# Side-chain replacements in a minibinder against a Eubacteriales glyoxalase

The target was a glyoxalase from Eubacteriales: MKLKNPMLVVTNMDRSVAFYQAVLGLHVVLDFGANKTLTGGLALQTLETYREFLGTDQVFFGGNDFEVYFEEDDFDRFAAKLSQCGVEYVHPVKEHAWGQRVVRFYDPDRHIIEVGENMKAVCRRFLASGLTPEQTAARMDVPMKFVNACM

The starting design was a 68-residue minibinder: GMTQEEFSDYLMEIADGIEANERLSEEEKAALYAALYDASGEFMKNGSVSEETARYLEELYEKYVINQ

Modelled complex:
């Protein structure tokens, strides 16, 4: 058994493709008409065809019980861009106790998207702020091995 | 010939190699993704790709998957 691609059902394919390109910088790399795959392997499926495959019209959006997670290497730049995109936030930028920043927002069909700061970038930010490697490991609650790999 | 699933896996492997490449500009990556998009559309329409498209994809595979 191999995990292949997560798939999101969308009510308007062109709108969703434009959203993922403008907000997350993704590009369509496979086009099979009613199903498109973006860079990184996220697939989009039209609602009409998905209902046909299921044999039911019972497709619901906005349950808040699923998310797609993306890692961002330049979180400040992304957060600034996101603030100009007019998205509906699930929550504003939050910082975890270990220093990682995350944000959650809705796509056009109310799928939750989470973008999280790259943990190596968090580590390098603490080192650049003047913390020793030992202080950084303690601050982030990570092994020294992880901090040493960031250097 | 490849099945649609095998061809999709092949294109995604190339796309992943392009994405991971640190020497390509954003514009160069976008152009390469567009080429993969076009190849997938050709396969969808015809059940295969032309010999020219196949050779180009082999060059991309060599460059961005094997020699990455």
């Amino acid at each position: 058994m191999k995990l292949k691609n997560p798939m999101l059902v969308v009510t308007n394919m062109d709108r969703s493709v434009a959203f993922y390109q403008a907000v997350l910088g993704l590009h369509v790399v496979l086009d099979f008409g009613a199903n498109k795959t973006l860079t990184g392997g996220l697939a989009l499926q039209t609602l009409e065809t998905y209902r046909e495959f299921l044999g039911t019209d019972q497709v619901f959006f906005g349950g808040n019980d699923f998310e797609v997670y993306f890692e961002e290497d330049d979180f400040d730049r992304f957060a600034a861009k996101l603030s100009q995109c007019g998205v509906e936030y699930v929550h504003p930028v939050k910082e975890h106790a270990w220093g990682q920043r995350v944000v959650r927002f809705y796509d056009p069909d109310r799928h939750i998207i989470e973008v999280g700061e790259n943990m190596k970038a968090v580590c390098r930010r603490f080192l650049a702020s003047g913390l020793t490697p030992e202080q950084t490991a303690a601050r982030m609650d990570v092994p020294m091995k992880f901090v040493n790999a960031c250097m | 010939g490849m099945t649609q699933e095998e061809f999709s896996d092949y294109l995604m492997e190339i796309a992943d190699g392009i994405e991971a490449n640190e020497r390509l500009s954003e514009e160069e990556k976008a152009a390469l993704y567009a080429a993969l998009y076009d190849a997938s559309g050709e396969f969808m329409k015809n059940g295969s790709v032309s010999e020219e498209t196949a050779r180009y994809l082999e060059e991309l595979y060599e460059k961005y998957v094997i020699n990455q």

The site centred on the target's Val28, Val29, Leu30, Asp31 and Phe32, a largely hydrophobic stretch of strand and loop with backbone groups available for hydrogen bonding. Nothing here was measured; every structure and outcome is a prediction.

From the binder's first helix, Leu11, Met12 and Ala15 together covered target Val29, Leu30 and Thr37. Binder Gln4 and Ser8 lay against target Phe32, and binder Asp9 formed a salt bridge with target Lys4. The second helix ran from target His27 to Phe32, presenting binder Tyr33, Tyr37, Ser40 and Met44.

## A30N, Y37V and S40K

With A30N, Y37V and S40K, the first candidate was likely a far poorer binder than the starting design. Binder Asn30 gained a hydrogen bond to target His27, but Val37 and Lys40 lost those their predecessors had made to target Val29 and Asp31. Binder Gln4 and Ser8 also left target Phe32. The central losses probably outweighed the peripheral gain.

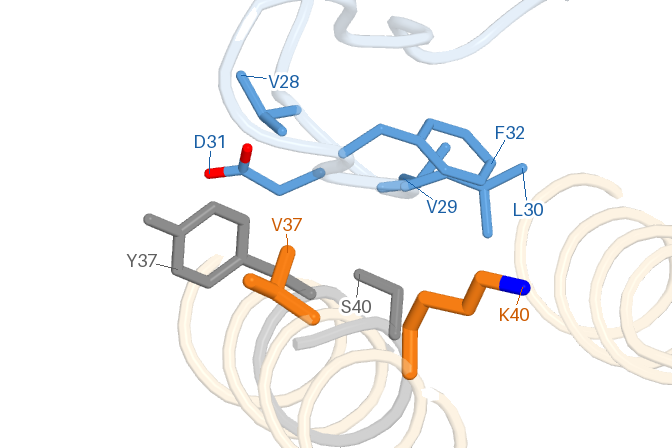
Y37V and S40K, with old side chains gray, new ones orange and target Val28 to Phe32 blue. In every panel, a dashed line is a polar contact in that particular model; only those that persist from model to model count as bonds in the text.

## Y37L and S40Y

The binder was next modified through Y37L and S40Y, and its predicted affinity rose. Binder Leu37 gave up the tyrosine's hydrogen bonds but settled against target Val28, Val29 and Leu30. Binder Tyr40 lost the serine's hydrogen bond while spreading over target Leu30, Asp31 and Phe32.

Nearby, binder Ser8 shifted to target Leu30, binder Gln4 drew back from target Phe32, and binder Leu36 took over from Tyr33 on target Val29. Better hydrophobic coverage plausibly paid for the lost bonds, though neither replacement was tested alone. This became the running best.

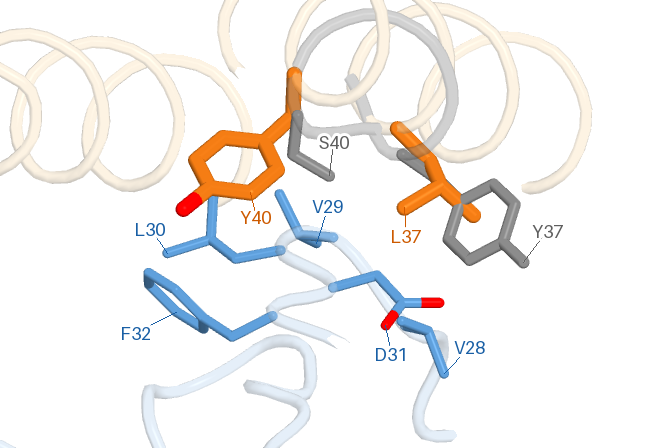
Y37L and S40Y beside target Val28 to Phe32.

## E19Q

For E19Q, the affinity prediction came back about level. Binder Glu19 had only grazed target Gly40, and glutamine merely brushed target Leu26, Thr39 and Gly40. The charge seemed to matter little at this rim, and Glu19 stayed.

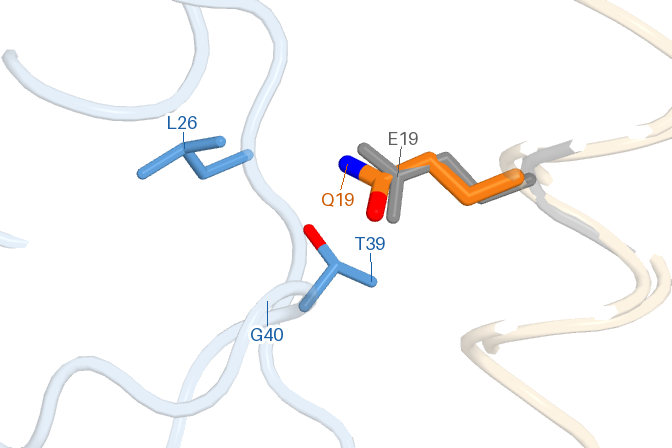
E19Q near target Leu26, Thr39 and Gly40.

## S8I

Much weaker binding was computed for S8I. Binder Ser8 had rested against target Leu30, whereas the isoleucine candidate could not be placed reliably. A hydrophobic neighbour might seem to invite isoleucine, but there may have been too little room for a branched side chain.

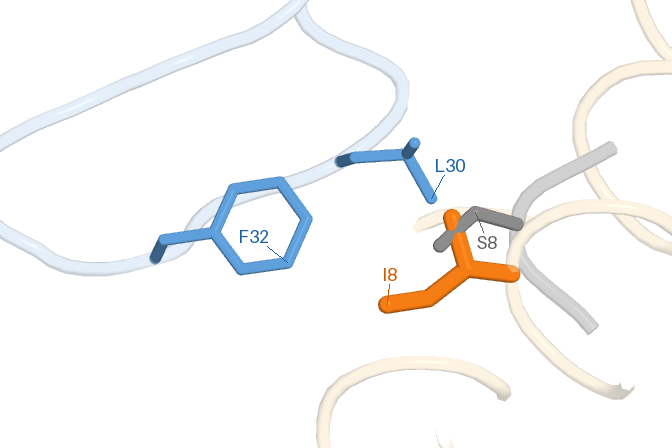
S8I with target Leu30 and Phe32.

## Q4L and L37G

Built into the running best, Q4L and L37G were predicted to loosen binding greatly. Binder Gln4 had only skimmed target Phe32, while binder Leu37 had covered target Val28 to Leu30. No trustworthy complex emerged. Glycine removes that packing and tends to destabilise helices, making it the likelier, though unproven, cause.

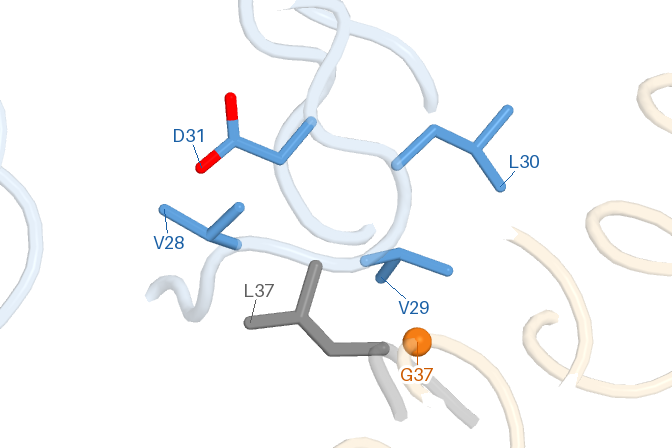
L37G opposite target Val28 to Asp31.

## E5G, A30G and L37F

The candidate carrying E5G, A30G and L37F was likely a far poorer binder, and its position on the target was uncertain. Binder Glu5 and Ala30 had made only glancing contact with target Lys4 and His27, respectively. The glycines may have weakened both helices, or phenylalanine may have fitted badly where leucine had sat.

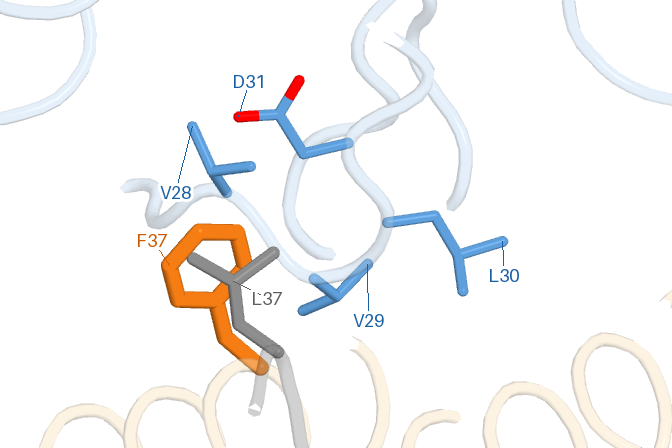
L37F beside target Val28 to Asp31.

## E22K

When the binder was modified through E22K, its expected affinity held about steady. Neither glutamate nor lysine at this binder loop position made lasting contact with the target, which probably explains why the charge reversal was tolerated. The running best was unchanged.

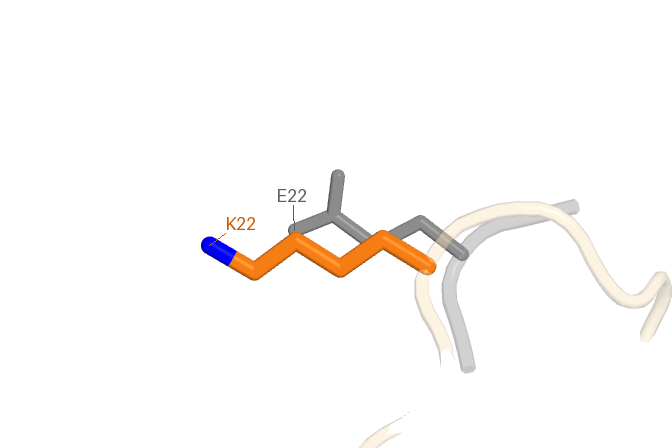
E22K, with no target residue close enough to be drawn.

## S8R, D9W and A15L

For S8R, D9W and A15L, the affinity prediction was sharply down, with no dependable arrangement of the complex. Tryptophan could not reproduce binder Asp9's salt bridge to target Lys4. The other replacements put bulk where binder Ser8 and Ala15 had met target Leu30 and Val29, so crowding may also have contributed.

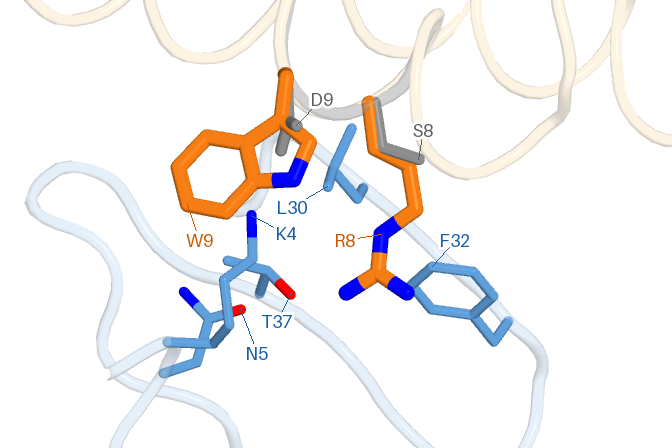
S8R and D9W laid onto the earlier design's pose, with target Lys4, Asn5, Leu30, Phe32 and Thr37.

## S8Q and L37N

The computation for S8Q and L37N gave much weaker binding. Binder Gln8 still reached target Leu30. Binder Asn37 kept target Val29 and hydrogen-bonded to the backbone of target Asp31, but lost leucine's contacts with target Val28 and Leu30. The new bond apparently did not make up for the lost packing or any cost of enlarging Ser8.

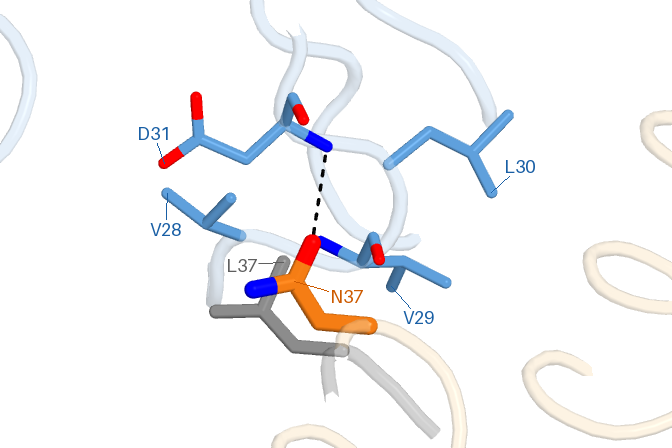
L37N facing target Val28 to Asp31.

## L37R

Introduced into the running best, L37R was predicted to tighten binding. Binder Arg37 stayed against target Val28 and Val29 and added a hydrogen bond to the Val28 backbone, although both it and binder Ser8 lost contact with target Leu30. Arginine's long aliphatic stem can pack while its tip donates a hydrogen bond, which may explain the gain. This became the running best.

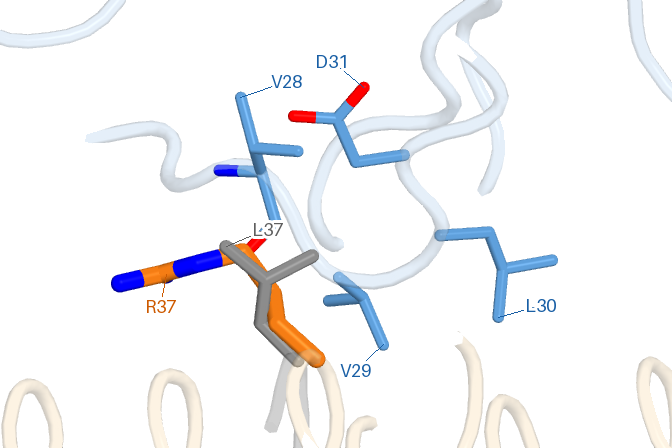
L37R alongside target Val28 to Asp31.

## E22K, R37L and Y40H

With E22K, R37L and Y40H, the candidate was likely a better binder than the running best, and all three were carried forward. Binder His40 kept the tyrosine's contacts with target Leu30, Asp31 and Phe32 and added a hydrogen bond to the Asp31 backbone. Binder Leu37 traded arginine's hydrogen bond for renewed contact with target Leu30. Binder Ser8 and Gln4 returned to target Leu30 and Phe32, while binder Lys22 stayed clear.

This candidate differed from the earlier, neutral E22K candidate only at position 40. That points to histidine, probably because it combined ring packing with a backbone hydrogen bond.

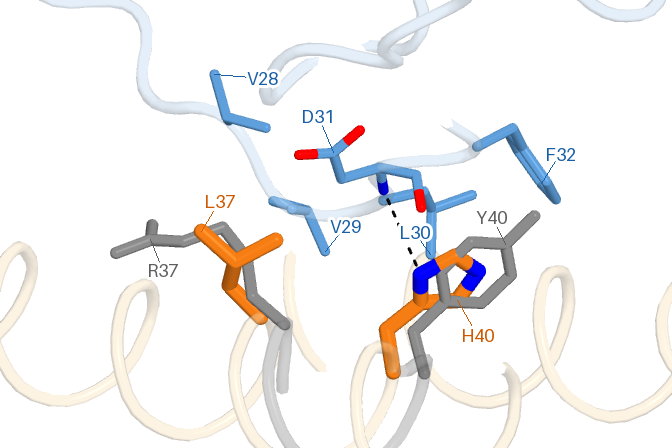
Y40H and R37L with target Val28 to Phe32.

## M12Q

The binder was then altered through M12Q, and its modelled affinity fell. Binder Met12 had lain across target Val29, Leu30 and Thr37; glutamine only brushed target Asn5, Leu30 and Thr37. Binder Tyr33 also replaced Leu36 on target Val29. Despite its similar length, a polar amide seemed a poor substitute for methionine on this nonpolar patch.

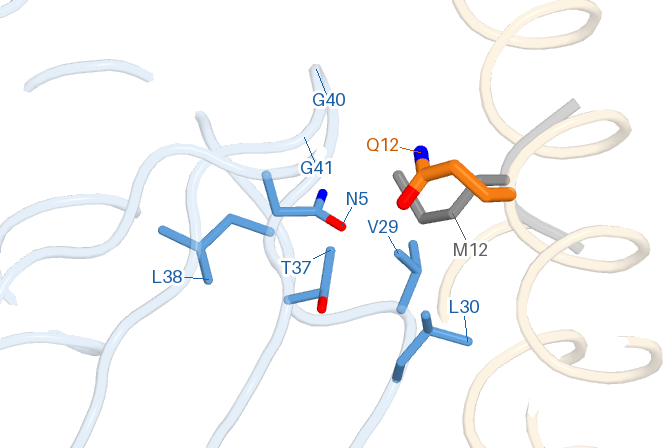
M12Q among target residues including Asn5, Val29, Leu30 and Thr37.

## A30D, Y33F and L37I

Predicted affinity for A30D, Y33F and L37I came out far lower. Binder Asp30 hydrogen-bonded to target His27, and binder Phe33 kept the tyrosine's contacts with target His27 and Thr39. Binder Asp16 and Glu19 gained hydrogen bonds at the rim too. However, binder Ile37 held only target Val28, and binder Leu36 and Gln4 left target Val29 and Phe32. Again, peripheral bonds seemed unable to replace central packing.

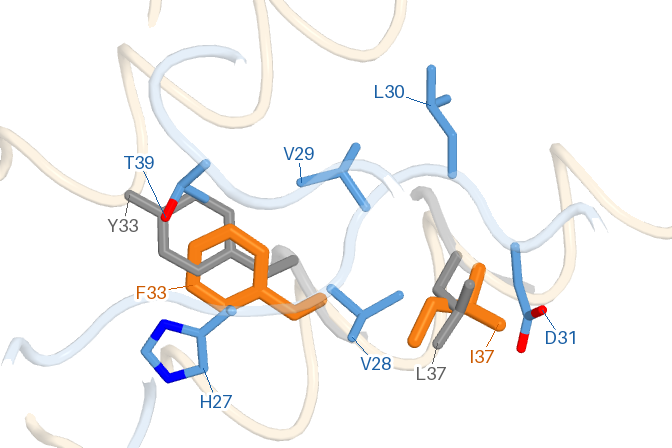
Y33F and L37I with target His27 to Asp31 and Thr39.

## L11P

Far weaker binding was computed for L11P. Proline still met target Leu30, as leucine had; binder Ser8 lost that residue, and binder Leu37 gained target Asp31. These small shifts do not explain so large a drop. Proline more probably disturbed the first helix, since it lacks the backbone NH for helical hydrogen bonding.

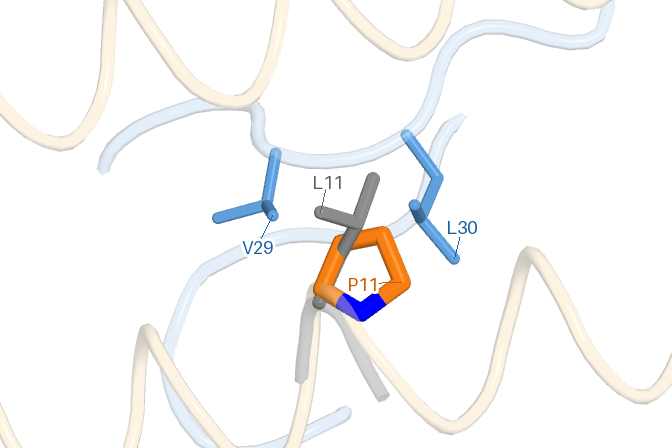
L11P next to target Val29 and Leu30.

## E19P, Y33Q and L37V

Placed in the running best, E19P, Y33Q and L37V loosened predicted binding severely. Binder Pro19 remained marginal to the interface, but binder Gln33 lost target Thr39, binder Val37 lost target Leu30, and binder Gln4 left target Phe32. Reduced coverage and a helical proline could each have contributed.

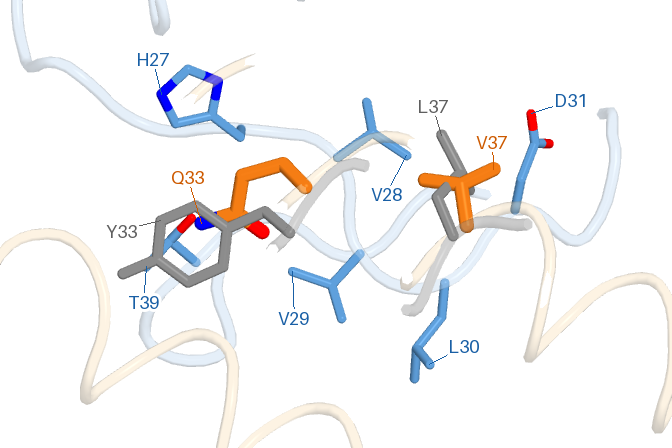
L37V and Y33Q opposite target His27 to Asp31 and Thr39.

## S8M and A15Y

S8M and A15Y likely made a far poorer binder than the running best, and left the binding mode unresolved. Binder Ser8 and Ala15 had sat against target Leu30 and Val29. Larger side chains may have held the first helix off the strand, although their separate effects are unknown.

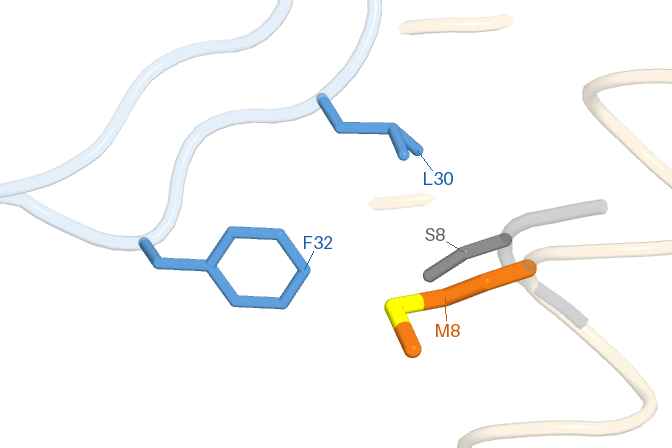
S8M near target Leu30 and Phe32.

## Y33H

With the binder changed through Y33H, its predicted affinity fell. Histidine kept the tyrosine's contacts with target His27 and Thr39, but binder Leu36 lost target Val29, and binder Leu37 lost target Val29 and Leu30. Tyrosine may have helped seat the next turn of the helix, and it was retained.

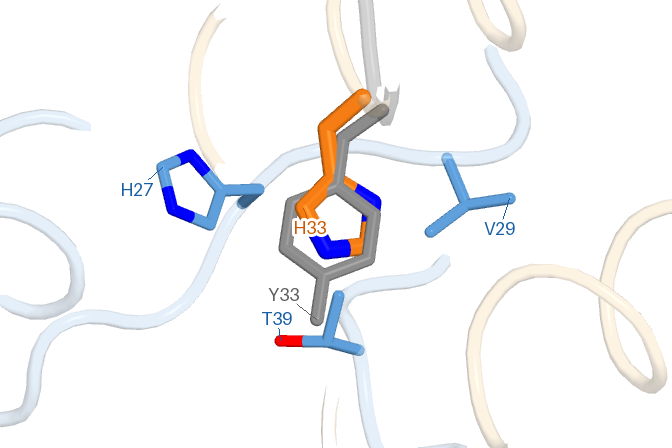
Y33H with target His27, Val29 and Thr39.

## The final design and what the target wants

The best design overall came from the E22K, R37L and Y40H candidate. It differed from the start by E22K, Y37L and S40H, and was predicted to bind far better, with a confidently modelled interface.

Its sequence was: GMTQEEFSDYLMEIADGIEANKRLSEEEKAALYAALLDAHGEFMKNGSVSEETARYLEELYEKYVINQ

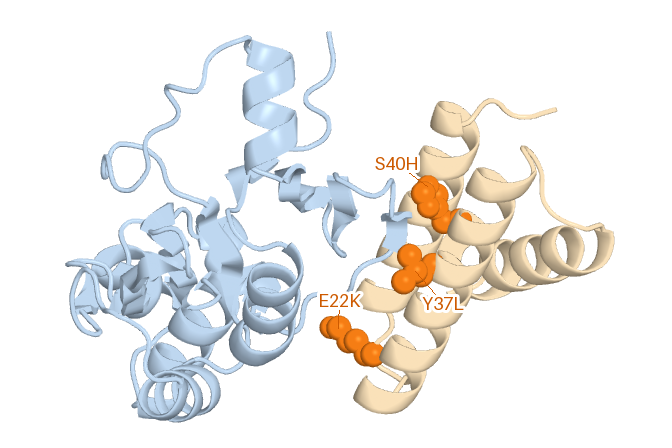
The final complex, with the target pale blue, the binder pale orange and side chains that differ from the start as orange spheres.

The predictions favor covering target Val28 to Phe32 closely and bonding to its backbone without giving up that cover. At binder position 40, histidine did both. Position 37 suited leucine or arginine; arginine did better alongside Tyr40 but was never tried with His40. Other replacements of Leu37 fared badly, though always in combination with further changes.

Elsewhere on the binder, the predictions favor nonpolar Met12 over glutamine, helix-forming Leu11 against target Leu30, Tyr33 beside target His27 and Thr39, and small residues at position 8 and probably 15. Binder Asp9, Leu36 and Met44 completed the interface at target Lys4, Val29 and Phe32, though none was tested alone. Charge changes at binder positions 19 and 22 mattered little. The predictions argue against proline and probably glycine in the helices, extra bulk on the first helix's contact face, and rim hydrogen bonds gained at the expense of central packing.